# Designing a minibinder against the glutaredoxin domain of monothiol glutaredoxin-4

A lone tryptophan sits in a loop at one edge of this binding site, on the glutaredoxin domain of monothiol glutaredoxin-4 from Schizosaccharomyces pombe. Beside it, a strand and a helical surface mix nonpolar side chains with acidic ones. The binder is a helical protein of 72 residues. All structures and binding changes here are computed by a model, not measured.

The target sequence: NERLSTLTNAHNVMLFLKGTPSEPACGFSRKLVGLLREQNVQYGFFNILADDSVRQGLKVFSDWPTFPQLYIKGEFVGGLDIVSEMIENGELQEMLPN

The starting binder: GASNLSYEEKREIFREFAEARLEKGNPNVIKEIKDKFGVSIATIYRIAYGFIRNRKLLKGDELAERFIKLLR

Predicted structure:
């Protein structure tokens, strides 16, 4: 949990995805990266395919079984479907830093 | 947070969330839920989508079934 807490707090907005923002490895990760780009959101990231202990640990840490996972100021927000709806309703901006 | 909420409180959050989306009539539903239950926006969404992902918890709930169809 200390490592996962450190990783989820490494940036104000932190994205855990399959692959990287430049080369997403799954459609859900690719779509979320696209949404963040459209919203001009700055974020750090972690490729969970590169570290299975982080991948499996984050499922327990967040109590959420799928990726991508977005964290804002250390709080797990959701994945693609939740973030999509938050954007549609104008609610993601209320959670962003500054 | 969510850990302080009973199952029934979580069901009520889902119900208020779903009603607002189906009725298209309450742009302030998230604020009202936050004020009523003392939880974050993210927690509200995770509770609502947790029920959607585990639909058996909603069996026989007509409002929930209508909302799930709206999302599809």
């Amino acid at each position: 949990n200390e490592r996962l807490s450190t990783l989820t707090n490494a940036h104000n907005v932190m994205l855990f995805l399959k692959g990287t923002p430049s080369e997403p490895a799954c459609g859900f990760s690719r779509k979320l990266v696209g949404l963040l780009r459209e919203q001009n959101v700055q974020y750090g990231f972690f490729n969970i395919l590169a570290d299975d202990s982080v991948r499996q640990g984050l499922k327990v840490f967040s109590d959420w079984p799928t990726f991508p996972q977005l964290y804002i100021k250390g709080e797990f927000v959701g994945g693609l479907d939740i973030v999509s709806e938050m954007i549609e309703n104008g609610e993601l901006q209320e959670m962003l830093p500054n | 947070g969510a850990s302080n909420l009973s199952y029934e409180e979580k069901r009520e959050i889902f119900r208020e969330f779903a009603e607002a989306r189906l009725e298209k009539g309450n742009p302030n539903v998230i604020k009202e839920i936050k004020d009523k239950f003392g939880v974050s926006i993210a927690t509200i969404y995770r509770i609502a989508y947790g029920f959607i992902r585990n639909r058996k918890l909603l069996k026989g709930d007509e409002l929930a079934e209508r909302f799930i169809k709206l999302l599809r």

The binder's third helix supplies most of the starting contacts. Its Y45 and Y49 lie against the target's helical surface, A42 and R46 meet the strand, and R46 and R53 reach the target's tryptophan, W64. Each candidate is made from the incumbent, the best design so far, and compared with it. Substitutions carry forward only when a candidate becomes the incumbent.

## The third helix across the site

What does G50K do in the third helix? Computed binding goes up slightly, and this candidate becomes the incumbent. Glycine has no steady contact, whereas lysine rests against the target's W64 and forms both a salt bridge and a backbone hydrogen bond with D63. A long, positively charged side chain seems to suit a loop with an acid beside an aromatic ring.

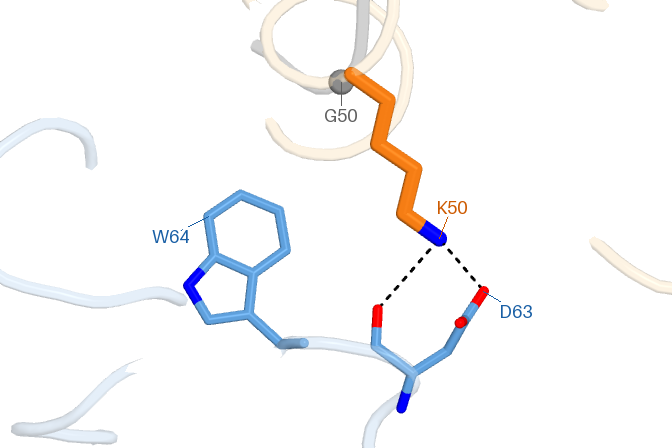
G50K is shown with the old side chain in gray, the new one in orange and the target's D63 and W64 in blue. Throughout, dashed lines are the polar contacts of just the one model drawn; only those that persist from model to model count as bonds in the text.

How does A42L fare, earlier in the same helix? It is predicted to bind far worse. Alanine sits against the target's V77, and with leucine the model cannot place the binder confidently. There may be too little room beside the strand for a larger group.

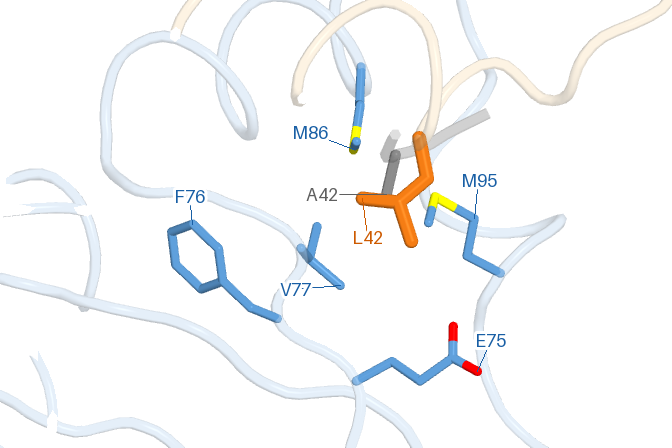
A42L is shown with target residues E75, F76, V77, M86 and M95.

Does R46K, one turn along, make a difference? It is predicted to be harmless, and the incumbent keeps arginine. Lysine still touches the target's W64 and F76, while the backbone hydrogen bond moves from F76 to S62 and a few neighboring contacts rearrange. Either long, positive side chain appears to serve.

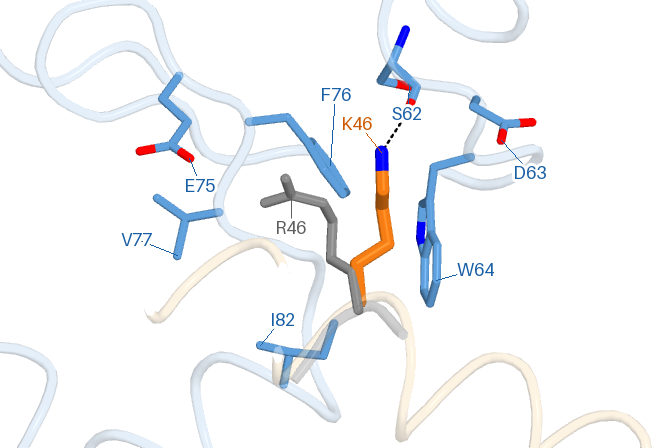
R46K is shown among target residues including S62, W64 and F76.

What about Y49L, also on the third helix? The predicted effect is strongly negative. Tyrosine lies against the target's D81, I82 and E85 and hydrogen-bonds to E85, while the leucine version has no reliable pose. Leucine probably lacks the reach and polar tip for this partly acidic patch.

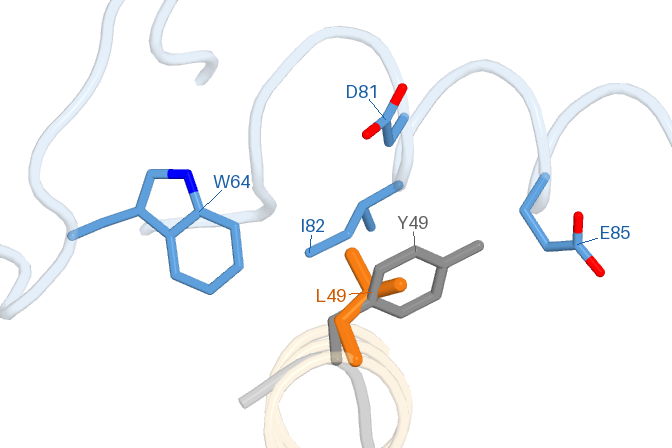
Y49L appears with the target's W64, D81, I82 and E85.

## The flanking helices and the tryptophan loop

What happens with R11L/K31R, in the first and second helices? This candidate is predicted to bind better and becomes the incumbent. Position 11 has no steady target contact before or after. Neither does K31, but R31 forms a salt bridge with the target's E94. That bridge is a plausible contributor, though the two substitutions are never tested separately.

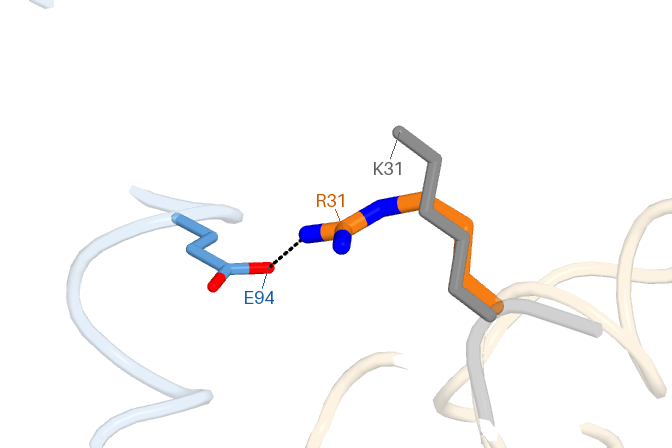
K31R is shown beside the target's E94.

What does the reversal K50G do in this background? Computed binding goes down. The links from position 50 to the target's D63 and W64 vanish, and the binder also loses R46's packing with W64 and Y49's hydrogen bond to E85. Lysine may therefore help seat its neighbors too.

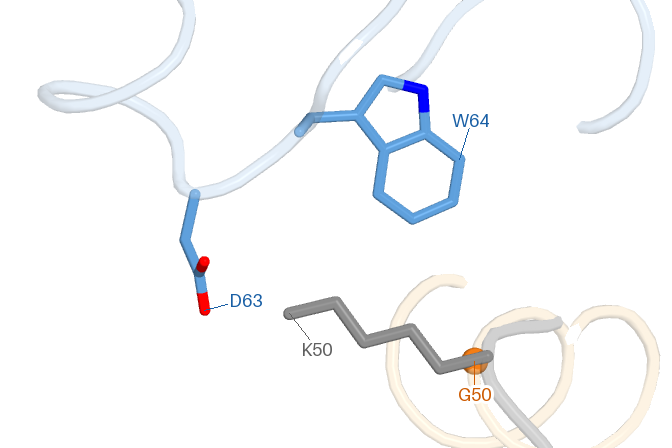
K50G appears with the target's D63 and W64.

## The helical face and the neighboring strand

How does Y49R fare in the third helix? It is predicted to bind much worse. Arginine could in principle pair with the target's D81 or E85, both touched by the tyrosine, yet no trustworthy complex emerges. Taken with the leucine result, this suggests that neither charge nor nonpolar bulk alone replaces a ring bearing a hydroxyl.

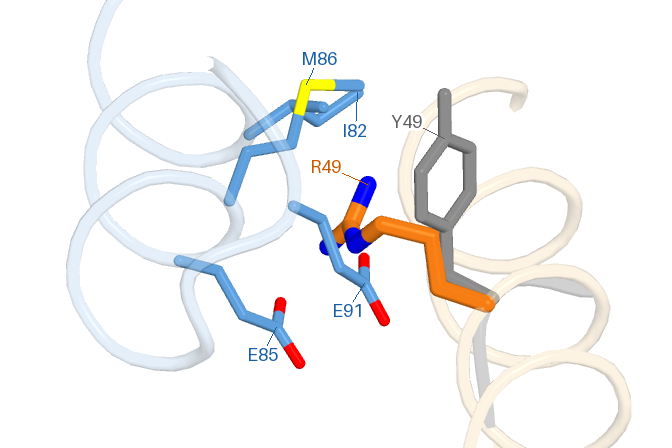
Y49R is shown with the old binder laid onto the new pose, near target residues I82, E85, M86 and E91.

And Y45F, which removes one hydroxyl from that helix? Computed binding falls sharply. Tyrosine nestles among the target's I82, E85, M86 and E91 and hydrogen-bonds to N89 and E91. Phenylalanine keeps the ring but leaves the binder's placement uncertain, which points to those hydrogen bonds as an anchor.

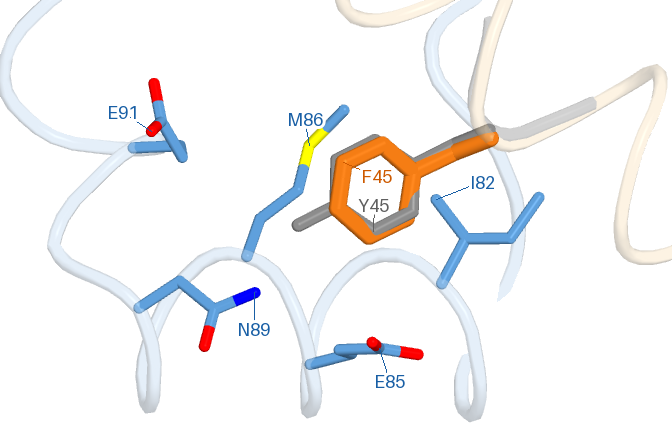
Y45F is shown among the target's I82, E85, M86, N89 and E91.

What comes of R21Y/A42S, in the first and third helices? The pair is predicted to be very harmful. In the incumbent, R21 makes a salt bridge with the target's E85 and A42 touches V77; the candidate has no dependable pose. The lost charge, the added polarity beside valine, or both could be responsible.

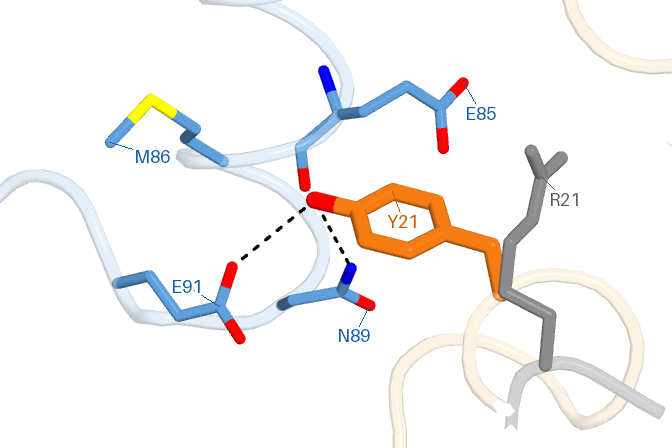
R21Y appears with target residues E85, M86, N89 and E91.

Does T43R, early in the third helix, change anything? Computed binding stays about level, so threonine remains. Both side chains only graze the target's E75. Putting a positive charge near an acid does not guarantee a salt bridge.

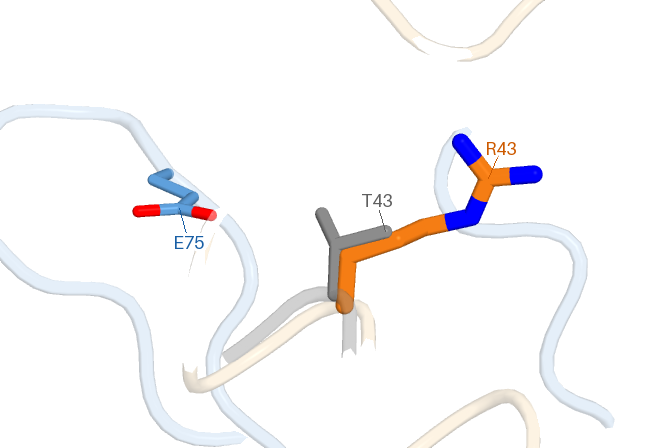
T43R is shown next to the target's E75.

What does R21H do on its own in the first helix? The predicted effect is large and negative. Arginine both leans on the target's E85 and pairs with its charge, and with histidine the model finds no convincing arrangement. Being shorter and mostly neutral, histidine probably cannot maintain that bridge.

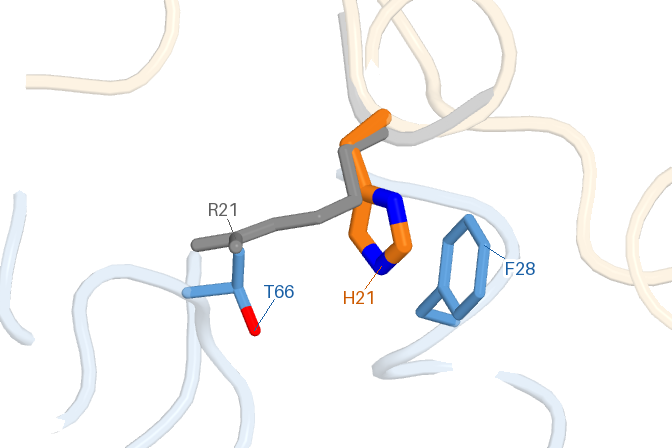
R21H is shown with the old binder laid onto the new pose, alongside the target's F28 and T66.

## The two ends of the site

How does K50M compare in the third helix? It is predicted to bind worse. Methionine is long and flexible like lysine, but holds neither the target's D63 nor W64 steadily. Since glycine also falls short, the positive charge is probably what draws this side chain onto the loop.

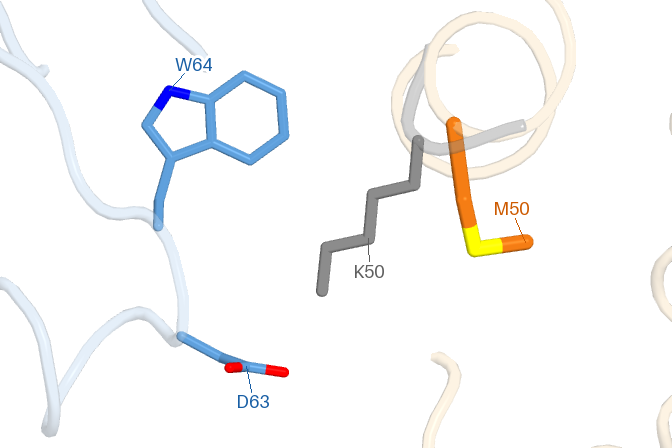
K50M appears beside the target's D63 and W64.

What about I41H, at the start of that helix? Computed binding drops. In the incumbent, isoleucine only brushes the target's M86, E91 and E94. Histidine gains packing and a hydrogen bond with E91, but the binder's R31 loses its salt bridge to E94. The new contact may cost more nearby than it supplies.

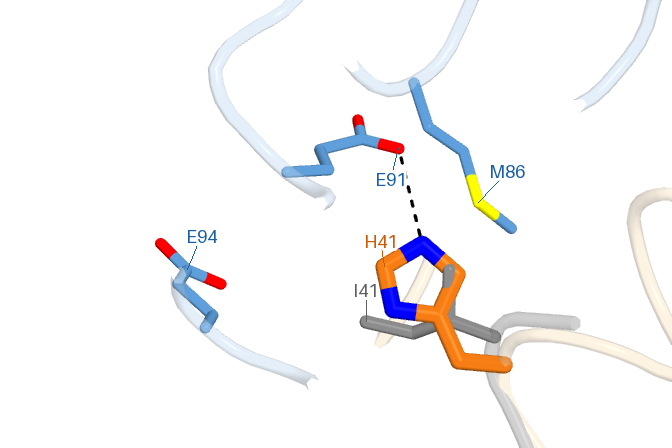
I41H is shown with target residues M86, E91 and E94.

What does R46M do in the middle of the helix? It is predicted to be harmful. Methionine still lies against the target's W64 and F76 but gives up the hydrogen bond to the F76 backbone. Elsewhere, the binder's I41 and A42 gain packing, while R31 loses its bridge to E94 and K50 its contact with W64. Given that lysine is tolerated, position 46 seems to need a charged, hydrogen-bonding tip.

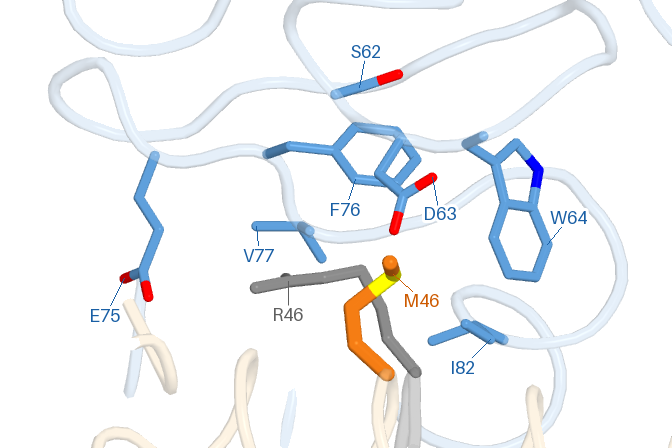
R46M appears among target residues including W64, E75, F76 and V77.

How does R53E/K56E fare, late in the third helix and in the loop after it? The predicted effect is roughly neutral, and the pair is not kept. R53 touches the target's W64 and bridges to D81, whereas E53 puts a like charge near D81. Position 56 has no steady contact either way, and the binder's A42 picks up the target's M95. These contacts do not explain why the charge reversal is tolerated.

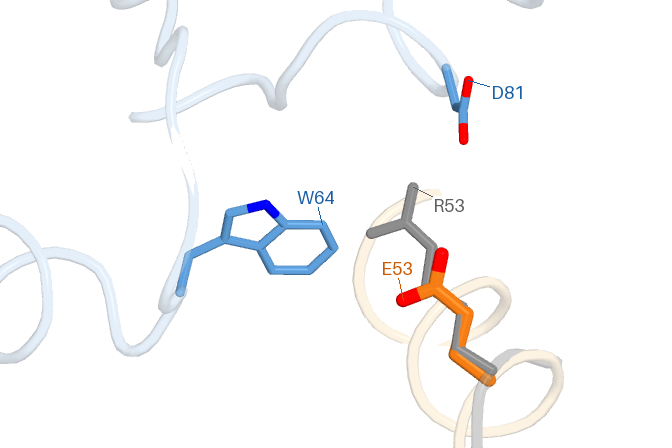
R53E is shown with the target's W64 and D81.

Does K10R, in the first helix, matter? Computed binding is essentially unchanged, and the incumbent stands. Neither residue engages the target steadily. Farther off, the binder's R46 gains a salt bridge to E75 while K50 slips off W64.

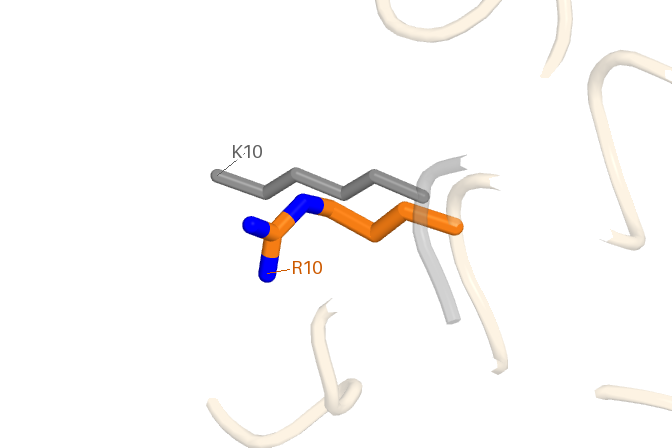
K10R is shown with no target residue close enough to be drawn.

## Around the target's E91

What happens with A42R/Y45S, both in the third helix? The candidate is predicted to bind far worse. The incumbent's A42 meets the target's V77 and its Y45 spans residues from I82 to E91, but the new pair cannot be placed with confidence. Crowding at 42 and loss of the tyrosine both fit earlier results, and their shares cannot be separated.

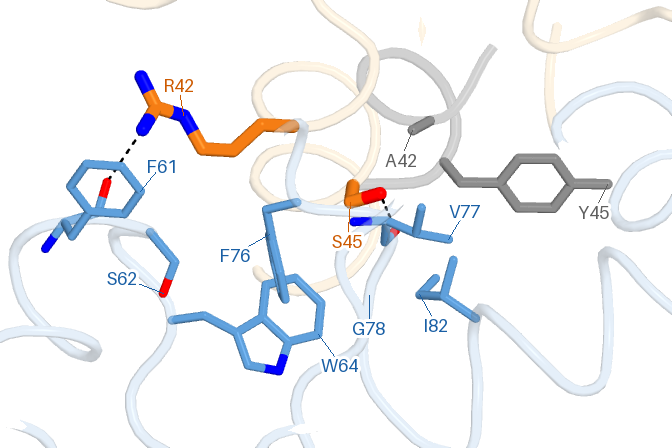
A42R/Y45S appears with target residues including W64, F76, V77 and I82.

What does I30T do in the second helix? The predicted effect is positive, making this the incumbent. Isoleucine scarcely reaches the target's E91, while threonine sits against it and forms a hydrogen bond. A small side chain with a hydroxyl is plausibly a better neighbor for a carboxylate than pure hydrocarbon is.

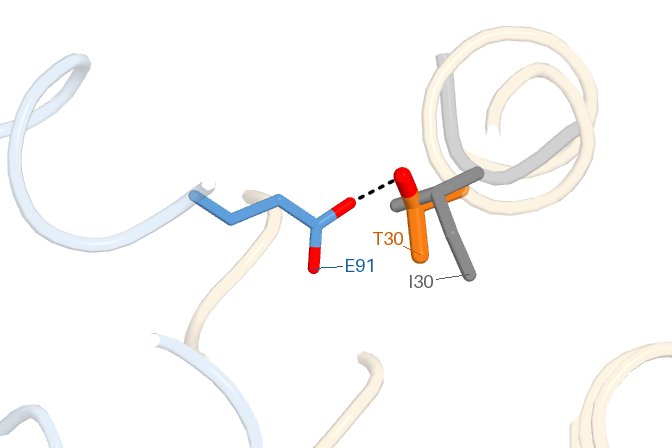
I30T is shown beside the target's E91.

And T30Y, at the same position? Computed binding goes down steeply. Tyrosine also has a hydroxyl, but it only skims the target's E91 and the hydrogen bond is gone. The binder's R46 and Y49 gain contacts while R53 leaves W64, hinting that the bulky ring shifts the binder. The hydroxyl apparently has to sit at a suitable distance from the backbone.

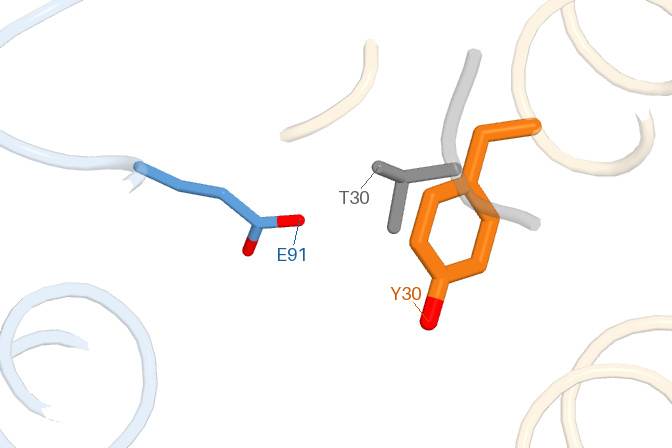
T30Y is shown beside the target's E91.

## The whole interface

The best design carries R11L/I30T/K31R/G50K and is predicted to bind far better than the start, with moderate confidence in its modelled interface.

Its sequence: GASNLSYEEKLEIFREFAEARLEKGNPNVTREIKDKFGVSIATIYRIAYKFIRNRKLLKGDELAERFIKLLR

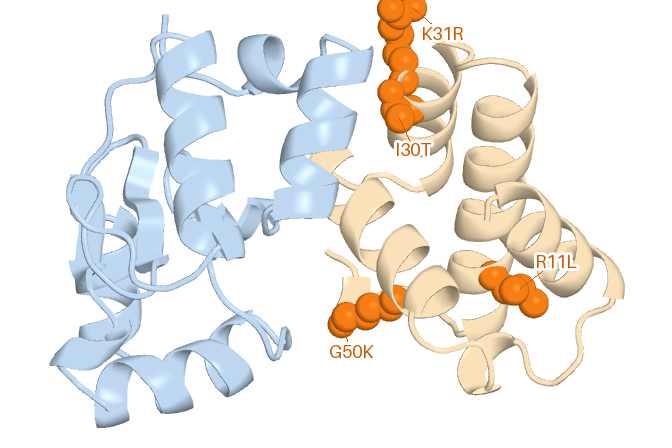
The final complex is shown with the target in pale blue, the binder in pale orange and the side chains that differ from the start as orange spheres.

The predictions favor a core of two binder tyrosines: Y45, whose hydroxyl reaches the target's N89 and E91, and Y49, which lies on D81 and I82 and hydrogen-bonds to E85. They also favor arginine at binder position 21 to pair with E85, and a small alanine at 42 against V77.

Around that core, they favor polar side chains of suitable length. Near the target's W64, that means arginine or lysine at binder position 46 and lysine at 50, facing D63. At the other end, it means threonine at 30 for the target's E91. Arginine at 31 may help, but it arrives together with L11, and its bridge to E94 is not among the final design's contacts.

The predictions argue against replacing either tyrosine, adding bulk at 30 or 42, removing the positive charge at 21, 46 or 50, and putting histidine at 41.